# Shaping a nanobody against a bacterial YqcC-like protein

An arginine projects from a helix of the target, a bacterial YqcC-like domain-containing protein, into a largely helical site that also offers aromatic side chains and a glutamate. The binder is a nanobody, numbered sequentially along its chain.

Target sequence: MADQHLAIAHTLRAITAEMQRQKMWQDKPPTAEQLGSKLPFCVDTLTFVQWLQWIMFPRLFVIIETASTLPNNSNMANMAEQALKSETADTEKLLALVVQLDKDINGH

Starting nanobody: EVKLVESGGGLVQPGGSLRLSCAASGSSVKFFAMGWYRQTPGKQRDLVADIIGDSSTDYGDSVKGRFTISRDNTKNTVYLQMNSLKPEDTAVYYCYGQTRTGTIYWGQGTQVTVSS

The two are predicted to dock like this:
Amino acid sequence: MADQHLAIAHTLRAITAEMQRQKMWQDKPPTAEQLGSKLPFCVDTLTFVQWLQWIMFPRLFVIIETASTLPNNSNMANMAEQALKSETADTEKLLALVVQLDKDINGH
Amino acid sequence: EVKLVESGGGLVQPGGSLRLSCAASGSSVKFFAMGWYRQTPGKQRDLVADIIGDSSTDYGDSVKGRFTISRDNTKNTVYLQMNSLKPEDTAVYYCYGQTRTGTIYWGQGTQVTVSS
């Protein structure tokens, strides 16, 4: 496995651990209609943490497992910064991890 | 319900060896990654070793060359062979497993004590 893919896997694990600690990790998936949104980040149907767990995580796990080419120009951090302001939990650590995930994906 | 059960901890002299095992009950669950963290009182859990997929391994800097992680995917089991143990390896060792949907499960921990 490439060093970049390994770094992403470690960051994804840290994100899950933080979301579980903050009780943001869900057991039940959103509906098929919610997951099928065509808007960026499913902004009309999902919260950012739902999009992260149910859309982005599965996509990245498939890429890592198949050793496929990563997307470039990832910029989830901008959406995370705005979206996480509305959460009641302390989101500083989660935001930092999303910033790190962008860096890992972009090769930095 | 998925549960991880650690075994193999105990007391060992410096320079000794231990082999930790961690097995999942709920055998239908498939883990993307399995591994070990350790924690001393008052500190955060530190990565000891993990294995991602079938063969991609990573180790904490302080254990490289002394510890070896392996897994048996047919049994949802991960192993940690710990050689050349030092007093600073004394900690509670926690197994983890991360599913393909991203969920992380933790074991209850097993104590490893390295002391003369």
């Amino acid at each position: 496995m490439a060093d970049q893919h390994l770094a992403i896997a470690h960051t994804l694990r840290a994100i899950t651990a933080e979301m579980q600690r903050q009780k943001m990790w869900q057991d039940k998936p959103p509906t098929a209609e919610q997951l099928g949104s065509k808007l960026p980040f499913c902004v009309d149907t999902l919260t950012f943490v739902q999009w992260l767990q149910w859309i982005m995580f599965p996509r990245l796990f498939v890429i890592i497992e198949t050793a496929s080419t990563l997307p470039n120009n990832s910029n989830m951090a901008n959406m995370a910064e705005q979206a996480l302001k509305s959460e009641t939990a302390d989101t500083e650590k989660l935001l930092a991890l999303v910033v790190q995930l962008d860096k890992d994906i972009n090769g930095h | 319900e998925v549960k991880l059960v650690e075994s193999g901890g105990g007391l060992v002299q410096p320079g000794g060896s231990l082999r930790l095992s961690c097995a999942a009950s709920g055998s239908s669950v498939k883990f993307f990654a399995m591994g070990w963290y350790r924690q001393t009182p008052g500190k955060q859990r530190d990565l000891v070793a993990d294995i991602i997929g079938d063969s991609s391994t990573d180790y904490g800097d302080s254990v490289k060359g002394r510890f070896t992680i392996s897994r048996d995917n047919t049994k949802n089991t991960v192993y940690l062979q710990m050689n050349s143990l030092k007093p600073e390896d004394t900690a509670v060792y926690y197994c983890y497993g991360q599913t393909r949907t991203g969920t992380i499960y933790w074991g209850q921990g097993t104590q490893v004590t390295v002391s003369s």

That arginine, target R13, initially meets the binder's D50, Y37, Y96, Q98 and I104. All structures and outcomes here come from computer prediction, not measurement. Each mutant is built on the working design, the best so far, and compared with it.

## 1. D50R + S56E

Is D50R + S56E an upgrade over the working design? No, it is a large predicted downgrade. In CDR2, D50 forms a salt bridge with target R13, and S56 rests against target M1. The mutant has no reliable pose. Facing one arginine with another is a likely cause, although the two mutations are not separated here.

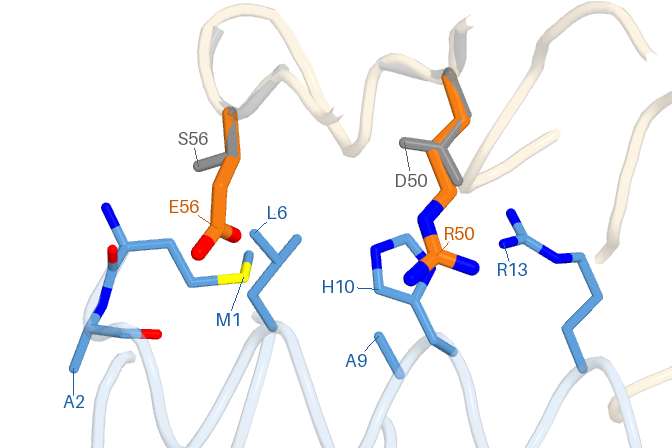
D50R + S56E overlaid on the earlier pose near target M1, H10 and R13, with old side chains gray, new ones orange and target residues blue. Here and below, any dashes link polar atoms that lie close in one sampled model; a bond that most other predictions lack is treated as absent in the text.

## 2. F32Q + Y96S

How does F32Q + Y96S affect the binder? It probably underperforms the working design by a wide margin. F32 in CDR1 lies against target A9, F61, I64 and E65, while Y96 in CDR3 touches and hydrogen-bonds to target R13. Removing both rings plausibly costs too much contact surface, and the model finds no convincing complex.

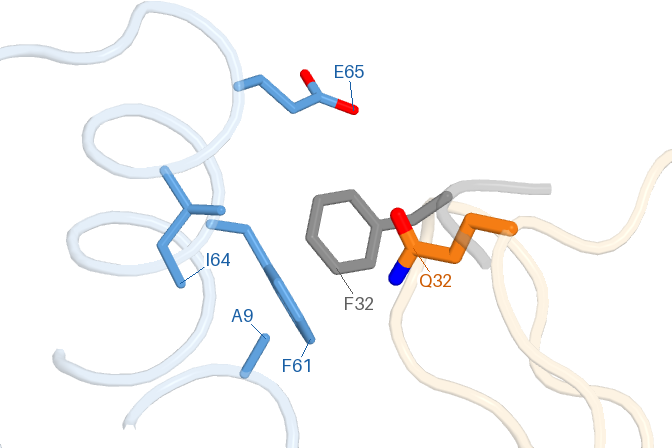
F32Q beside target A9, F61, I64 and E65.

## 3. Y96K + T101Q

Suppose Y96K + T101Q were present: would the nanobody bind more poorly? Yes, much more poorly, by prediction. Lysine puts a positive charge where tyrosine meets target R13, whereas T101 in CDR3 only grazes target W25 and F61. Repulsion is a reasonable suspect, but no dependable pose confirms it.

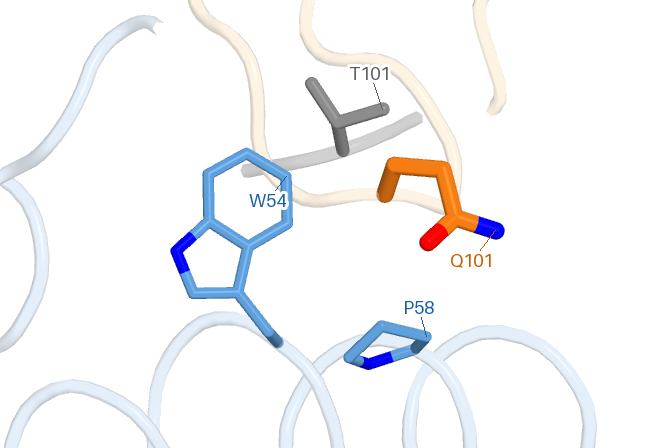
T101Q near target W54 and P58.

## 4. G102V + T103N

Would G102V + T103N be worth keeping? No, predicted binding declines sharply. In CDR3, the G102 backbone hydrogen-bonds to target T16, and T103 to target W25. Branched valine may distort the loop, or asparagine may misplace the hydrogen bond; the mutant's placement is too uncertain to tell.

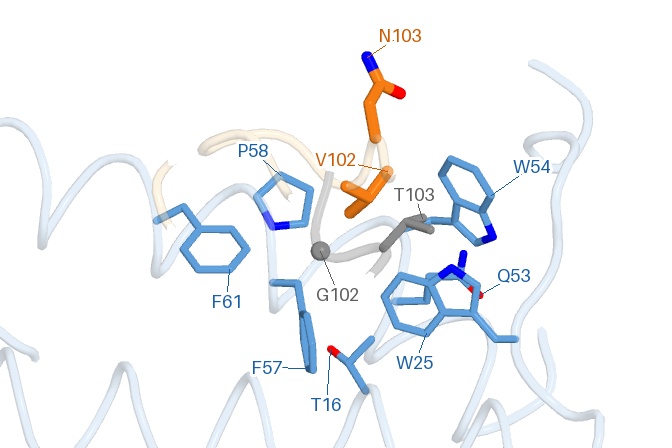
G102V + T103N among target T16, W25, Q53 and W54.

## 5. D50E + T103L

Is D50E + T103L an upgrade? No, it is computed to be a steep downgrade, with no settled pose. Glutamate keeps the charge that pairs with target R13 but reaches farther, and leucine lacks a hydroxyl for target W25. Either could be responsible.

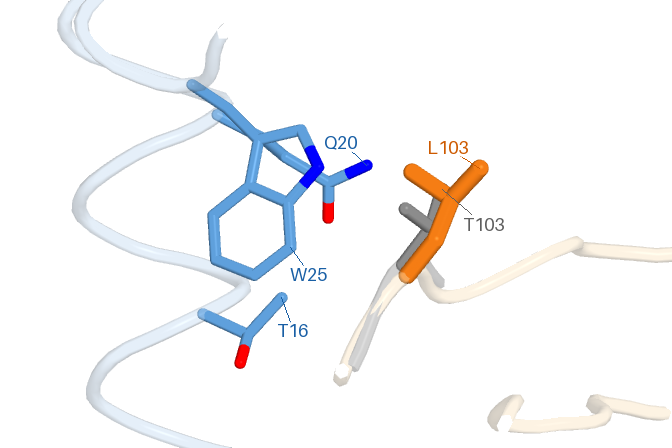
T103L near target T16, Q20 and W25.

## 6. F32L + S56V

How does F32L + S56V compare with the working design? It probably falls far short, and cannot be placed with confidence. Leucine is hydrophobic but may not reproduce the flat ring's fit against target F61 and I64. Valine also adds a methyl branch beside target M1, so the blame is unresolved.

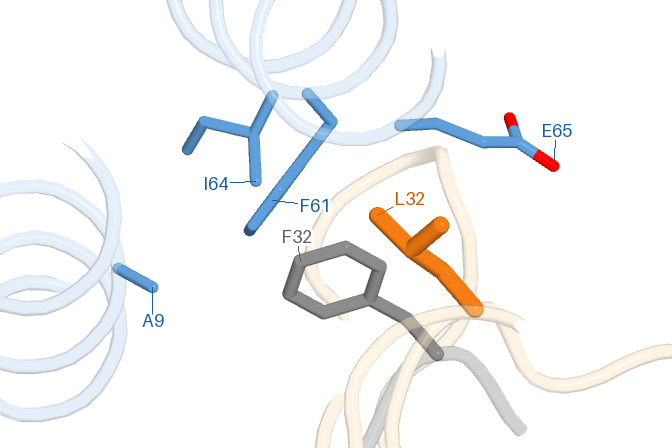
F32L beside target A9, F61, I64 and E65.

## 7. Y96F + I104F

Would Y96F + I104F make this a poorer binder? Yes, a far poorer one in the model. Y96F removes the hydroxyl that can bond to target R13. I104F puts a ring where CDR3's isoleucine fits against target R13, T16 and A17. A lost bond or crowding could explain why no credible pose emerges.

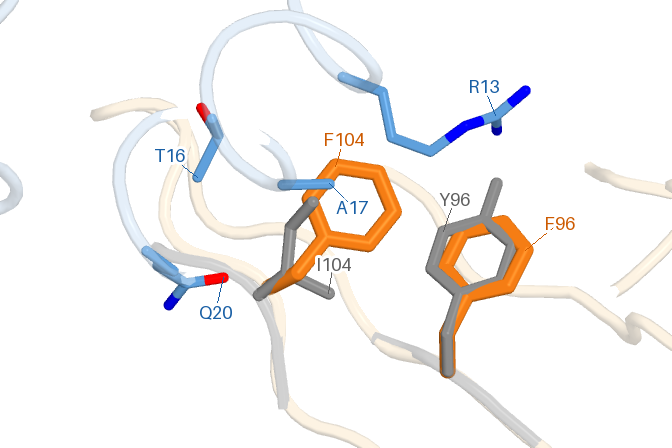
Y96F + I104F overlaid on the earlier pose, with target R13, T16, A17 and Q20.

## 8. D50S + T101I

Is D50S + T101I worth adopting? No, expected binding drops steeply, leaving no trustworthy pose. Serine is short and neutral, so it cannot supply the salt bridge to target R13. That seems likelier to matter than the change at peripheral T101, though neither is tested alone.

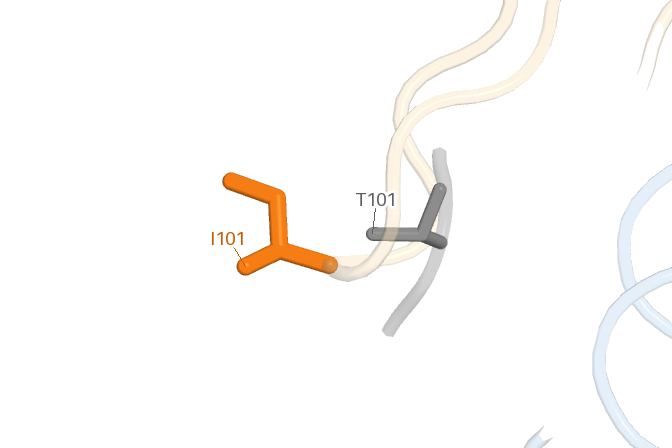
T101I, with no target residue close enough to be drawn.

## 9. Y96R + T103I

Is Y96R + T103I a step up? No, it is a large predicted step down, and the pose is unresolved. Isoleucine keeps threonine's branching but cannot make its hydrogen bond to target W25, while arginine brings like charge toward target R13. Neutral replacements of Y96 also accompany losses, so charge need not be the whole explanation.

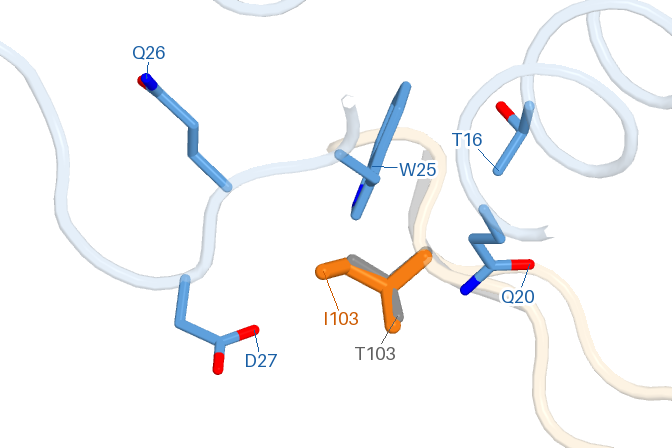
T103I overlaid on the earlier pose near target Q20, W25 and D27.

## 10. F32G + T99D

What does F32G + T99D do to the binder? It probably underperforms badly, with no clear docking position. Glycine strips away the ring covering target A9, F61 and I64. Aspartate adds charge where CDR3's T99 brushes target F61. Both plausibly suit this nonpolar patch poorly.

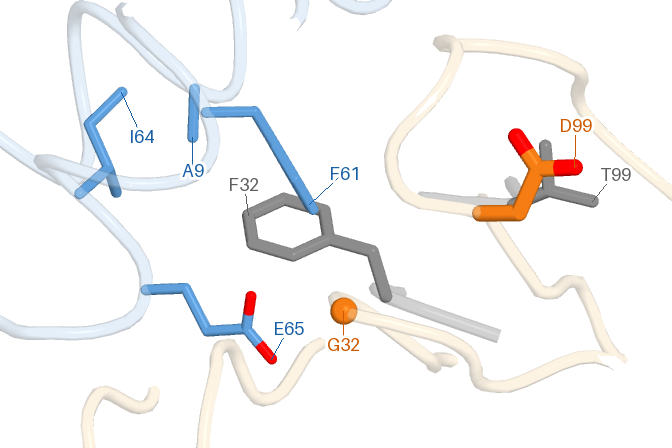
F32G + T99D with target A9, F61, I64 and E65.

## 11. A33F + G102S

Suppose A33F + G102S were present: would binding be poorer? No, it is predicted to be better, and this becomes the working design. A33 in CDR1 has no steady contact, but F33 lies against target A9, R13 and F61. In place of glycine's backbone bond to target T16, S102 hydrogen-bonds to the backbone of target Q53 and touches target Q53 and P58.

The pose shifts. Q98 and I104 gain contact with target W25, and T103 with target W54, while Y96 leaves target R13 and D58 stops pressing on target H10. The added ring and hydroxyl may both help, but neither can be credited alone.

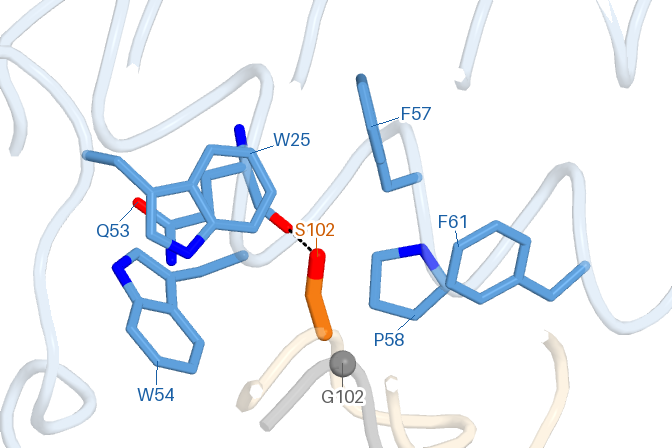
G102S near target Q53, W54 and P58, with the old binder overlaid on the new pose.

## 12. D50R

Would D50R alone be worth keeping? No, modelled binding declines drastically, and no reliable pose remains. D50 still forms its salt bridge with target R13 in the working design. This single mutation isolates the position, and suggests that the target arginine needs an acidic partner here, as the earlier paired changes hint.

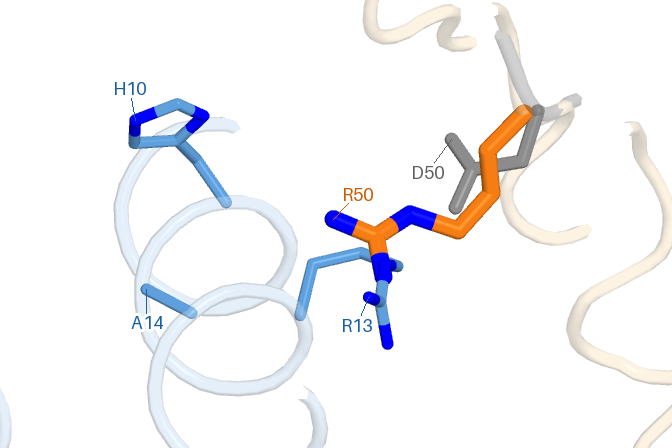
D50R overlaid on the earlier pose beside target H10, R13 and A14.

## 13. F33K + R100L

Is F33K + R100L an upgrade? No, it is a major downgrade in the prediction. Lysine replaces the ring against target A9, R13 and F61 with a positive charge, and leucine removes CDR3's salt bridge to target E65. Either loss could account for the lack of a convincing complex.

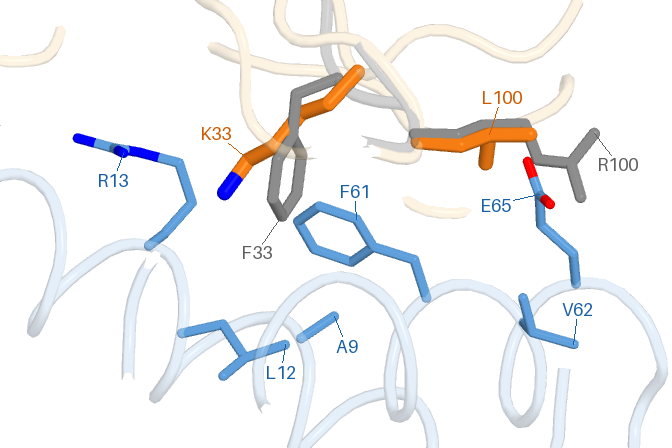
F33K + R100L overlaid on the earlier pose, with target A9, R13, F61 and E65.

## 14. F32Y + D50Q

How does F32Y + D50Q fare against the working design? It probably does far worse, with no dependable pose. Tyrosine adds a hydroxyl to the ring beside target F61, I64 and E65, while glutamine removes the charge facing target R13. The lost salt bridge could suffice, so this says little about tyrosine itself.

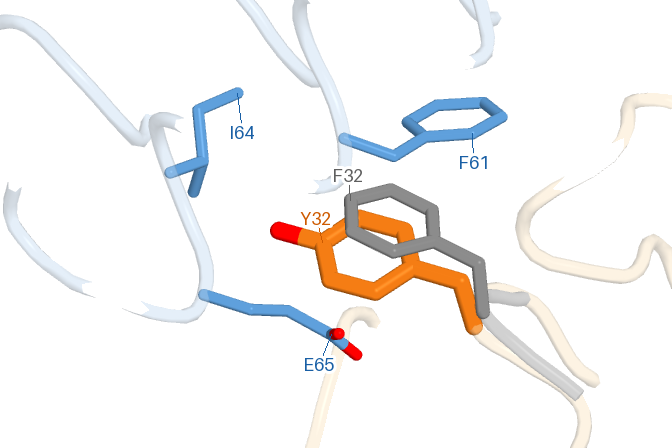
F32Y beside target F61, I64 and E65.

## 15. T99I + T101R

Would T99I + T101R make the nanobody a poorer binder? No, it is predicted to be about as good as before, and the working design stays. Old and new side chains alike only skim the target, position 99 at F61 and position 101 at W54 and P58, which probably explains the tolerance. Nearby, R100 trades packing on target E65 for target V62, and S102 replaces T103 against target W54.

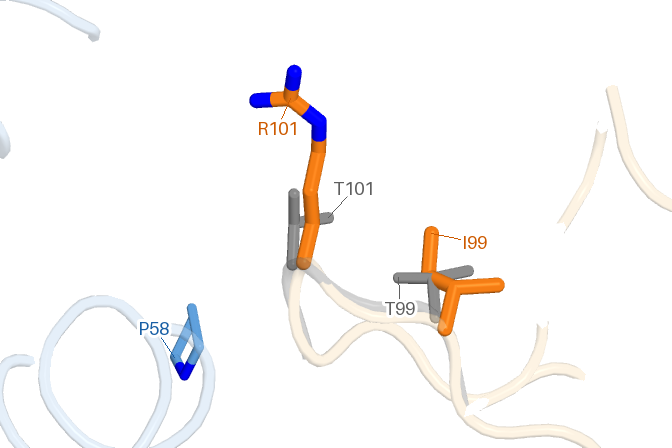
T99I + T101R near target P58.

## 16. S56G

Is S56G worth adopting? Not especially; computed binding barely changes, so serine stays. S56 now only brushes target M1 and L6, and glycine keeps the faint touch on the latter. The side chain appears to contribute little in this pose.

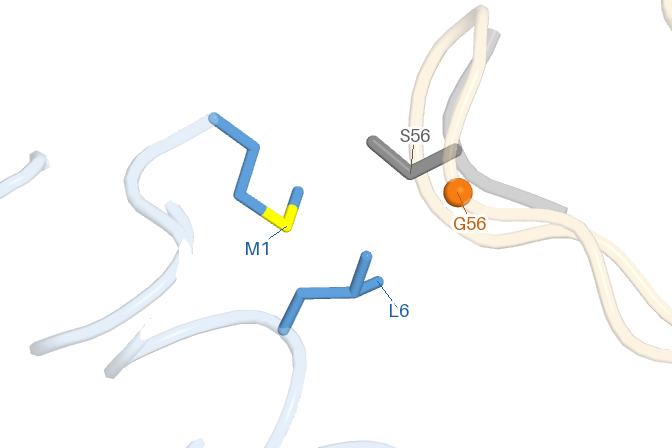
S56G near target M1 and L6.

## 17. G53L

Is G53L an upgrade? Yes, it is a predicted upgrade and joins the working design. The binder's G53 in CDR2 has no lasting contact, whereas leucine reaches target E65, perhaps resting on the nonpolar stem of the glutamate. That added surface seems to outweigh F32 losing contact with target E65 and T103 with target W54.

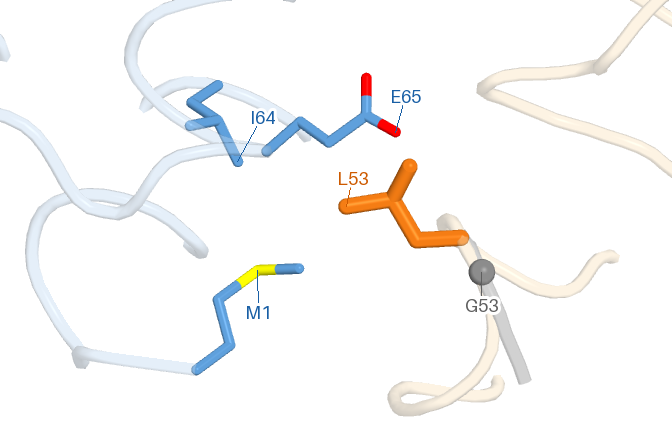
G53L with target M1, I64 and E65.

## 18. F33R + D58N

How does F33R + D58N affect the binder? It probably underperforms severely, and its pose is uncertain. D58 in CDR2 by now forms a salt bridge of its own with target R13. Asparagine neutralizes it, while arginine replaces the F33 ring next to that same target residue. Both changes plausibly make the surroundings too positive.

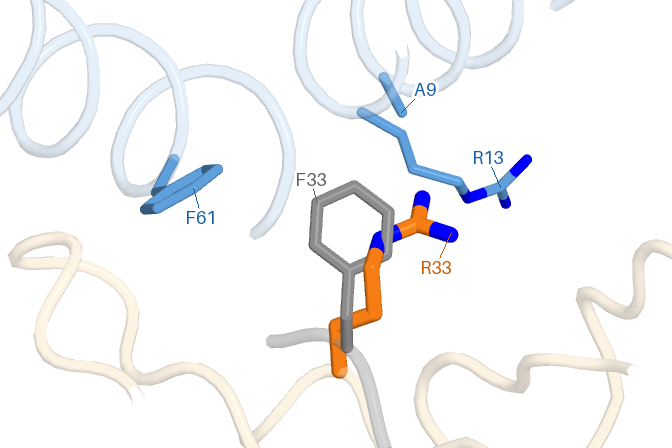
F33R overlaid on the earlier pose beside target A9, R13 and F61.

## 19. R100K + I104L

Suppose R100K + I104L were present: would binding suffer? No, it is expected to improve, and both mutations are kept. Lysine preserves arginine's packing and salt bridge with target E65. Leucine keeps the contact with target W25 and adds target Q20. Elsewhere, D50 packs against target R13, Q98 hydrogen-bonds to target T16, and the S102 backbone to target Q53. These conservative changes may let CDR3 settle more closely, though their shares are unknown.

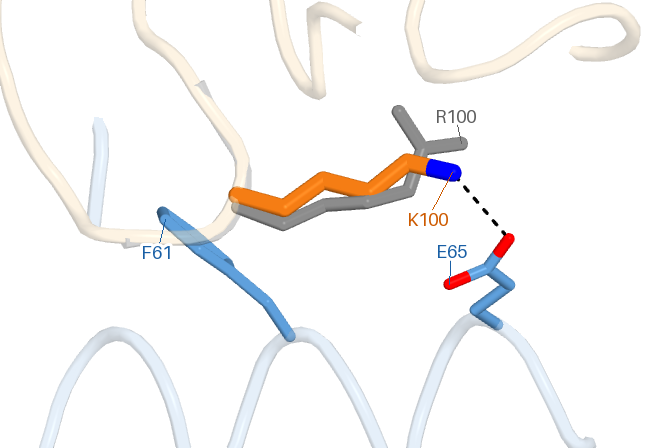
R100K beside target F61 and E65.

## What this target wants

The best design carries A33F + G53L + R100K + G102S + I104L. Its predicted binding is far better than the start's, and its modelled interface is confident.

Final nanobody: EVKLVESGGGLVQPGGSLRLSCAASGSSVKFFFMGWYRQTPGKQRDLVADIILDSSTDYGDSVKGRFTISRDNTKNTVYLQMNSLKPEDTAVYYCYGQTKTSTLYWGQGTQVTVSS

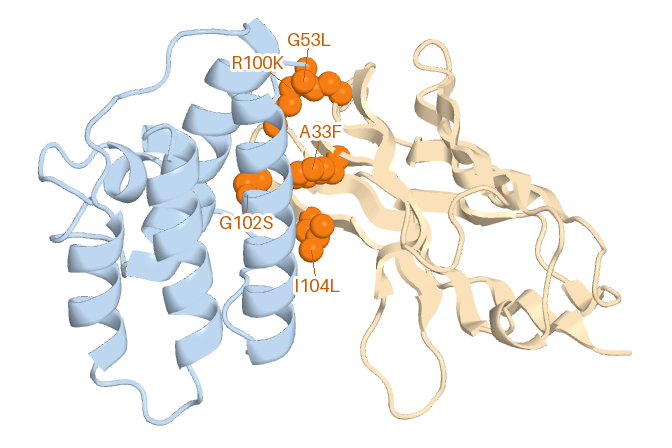
The final complex, with the target pale blue, the binder pale orange and side chains that differ from the start as orange spheres.

The predictions favor aspartates at binder positions 50 and 58 around target R13, and phenylalanines at 32 and 33 over the patch around target A9 and F61. They favor a positive side chain at 100 and leucine at 53 against target E65. In CDR3, a small hydroxyl at 102 suits target Q53, glutamine at 98 bonds to target T16, and leucine at 104 fits target Q20 and W25. Binder positions 56, 99 and 101 appear more forgiving.

The clearest thing to avoid is a positive charge at binder position 50. Losing the rings at 32 and 33, or replacing Y96 or T103, also accompanies large predicted losses, but only in paired mutations, and Y96 and T103 are not among the final design's main contacts.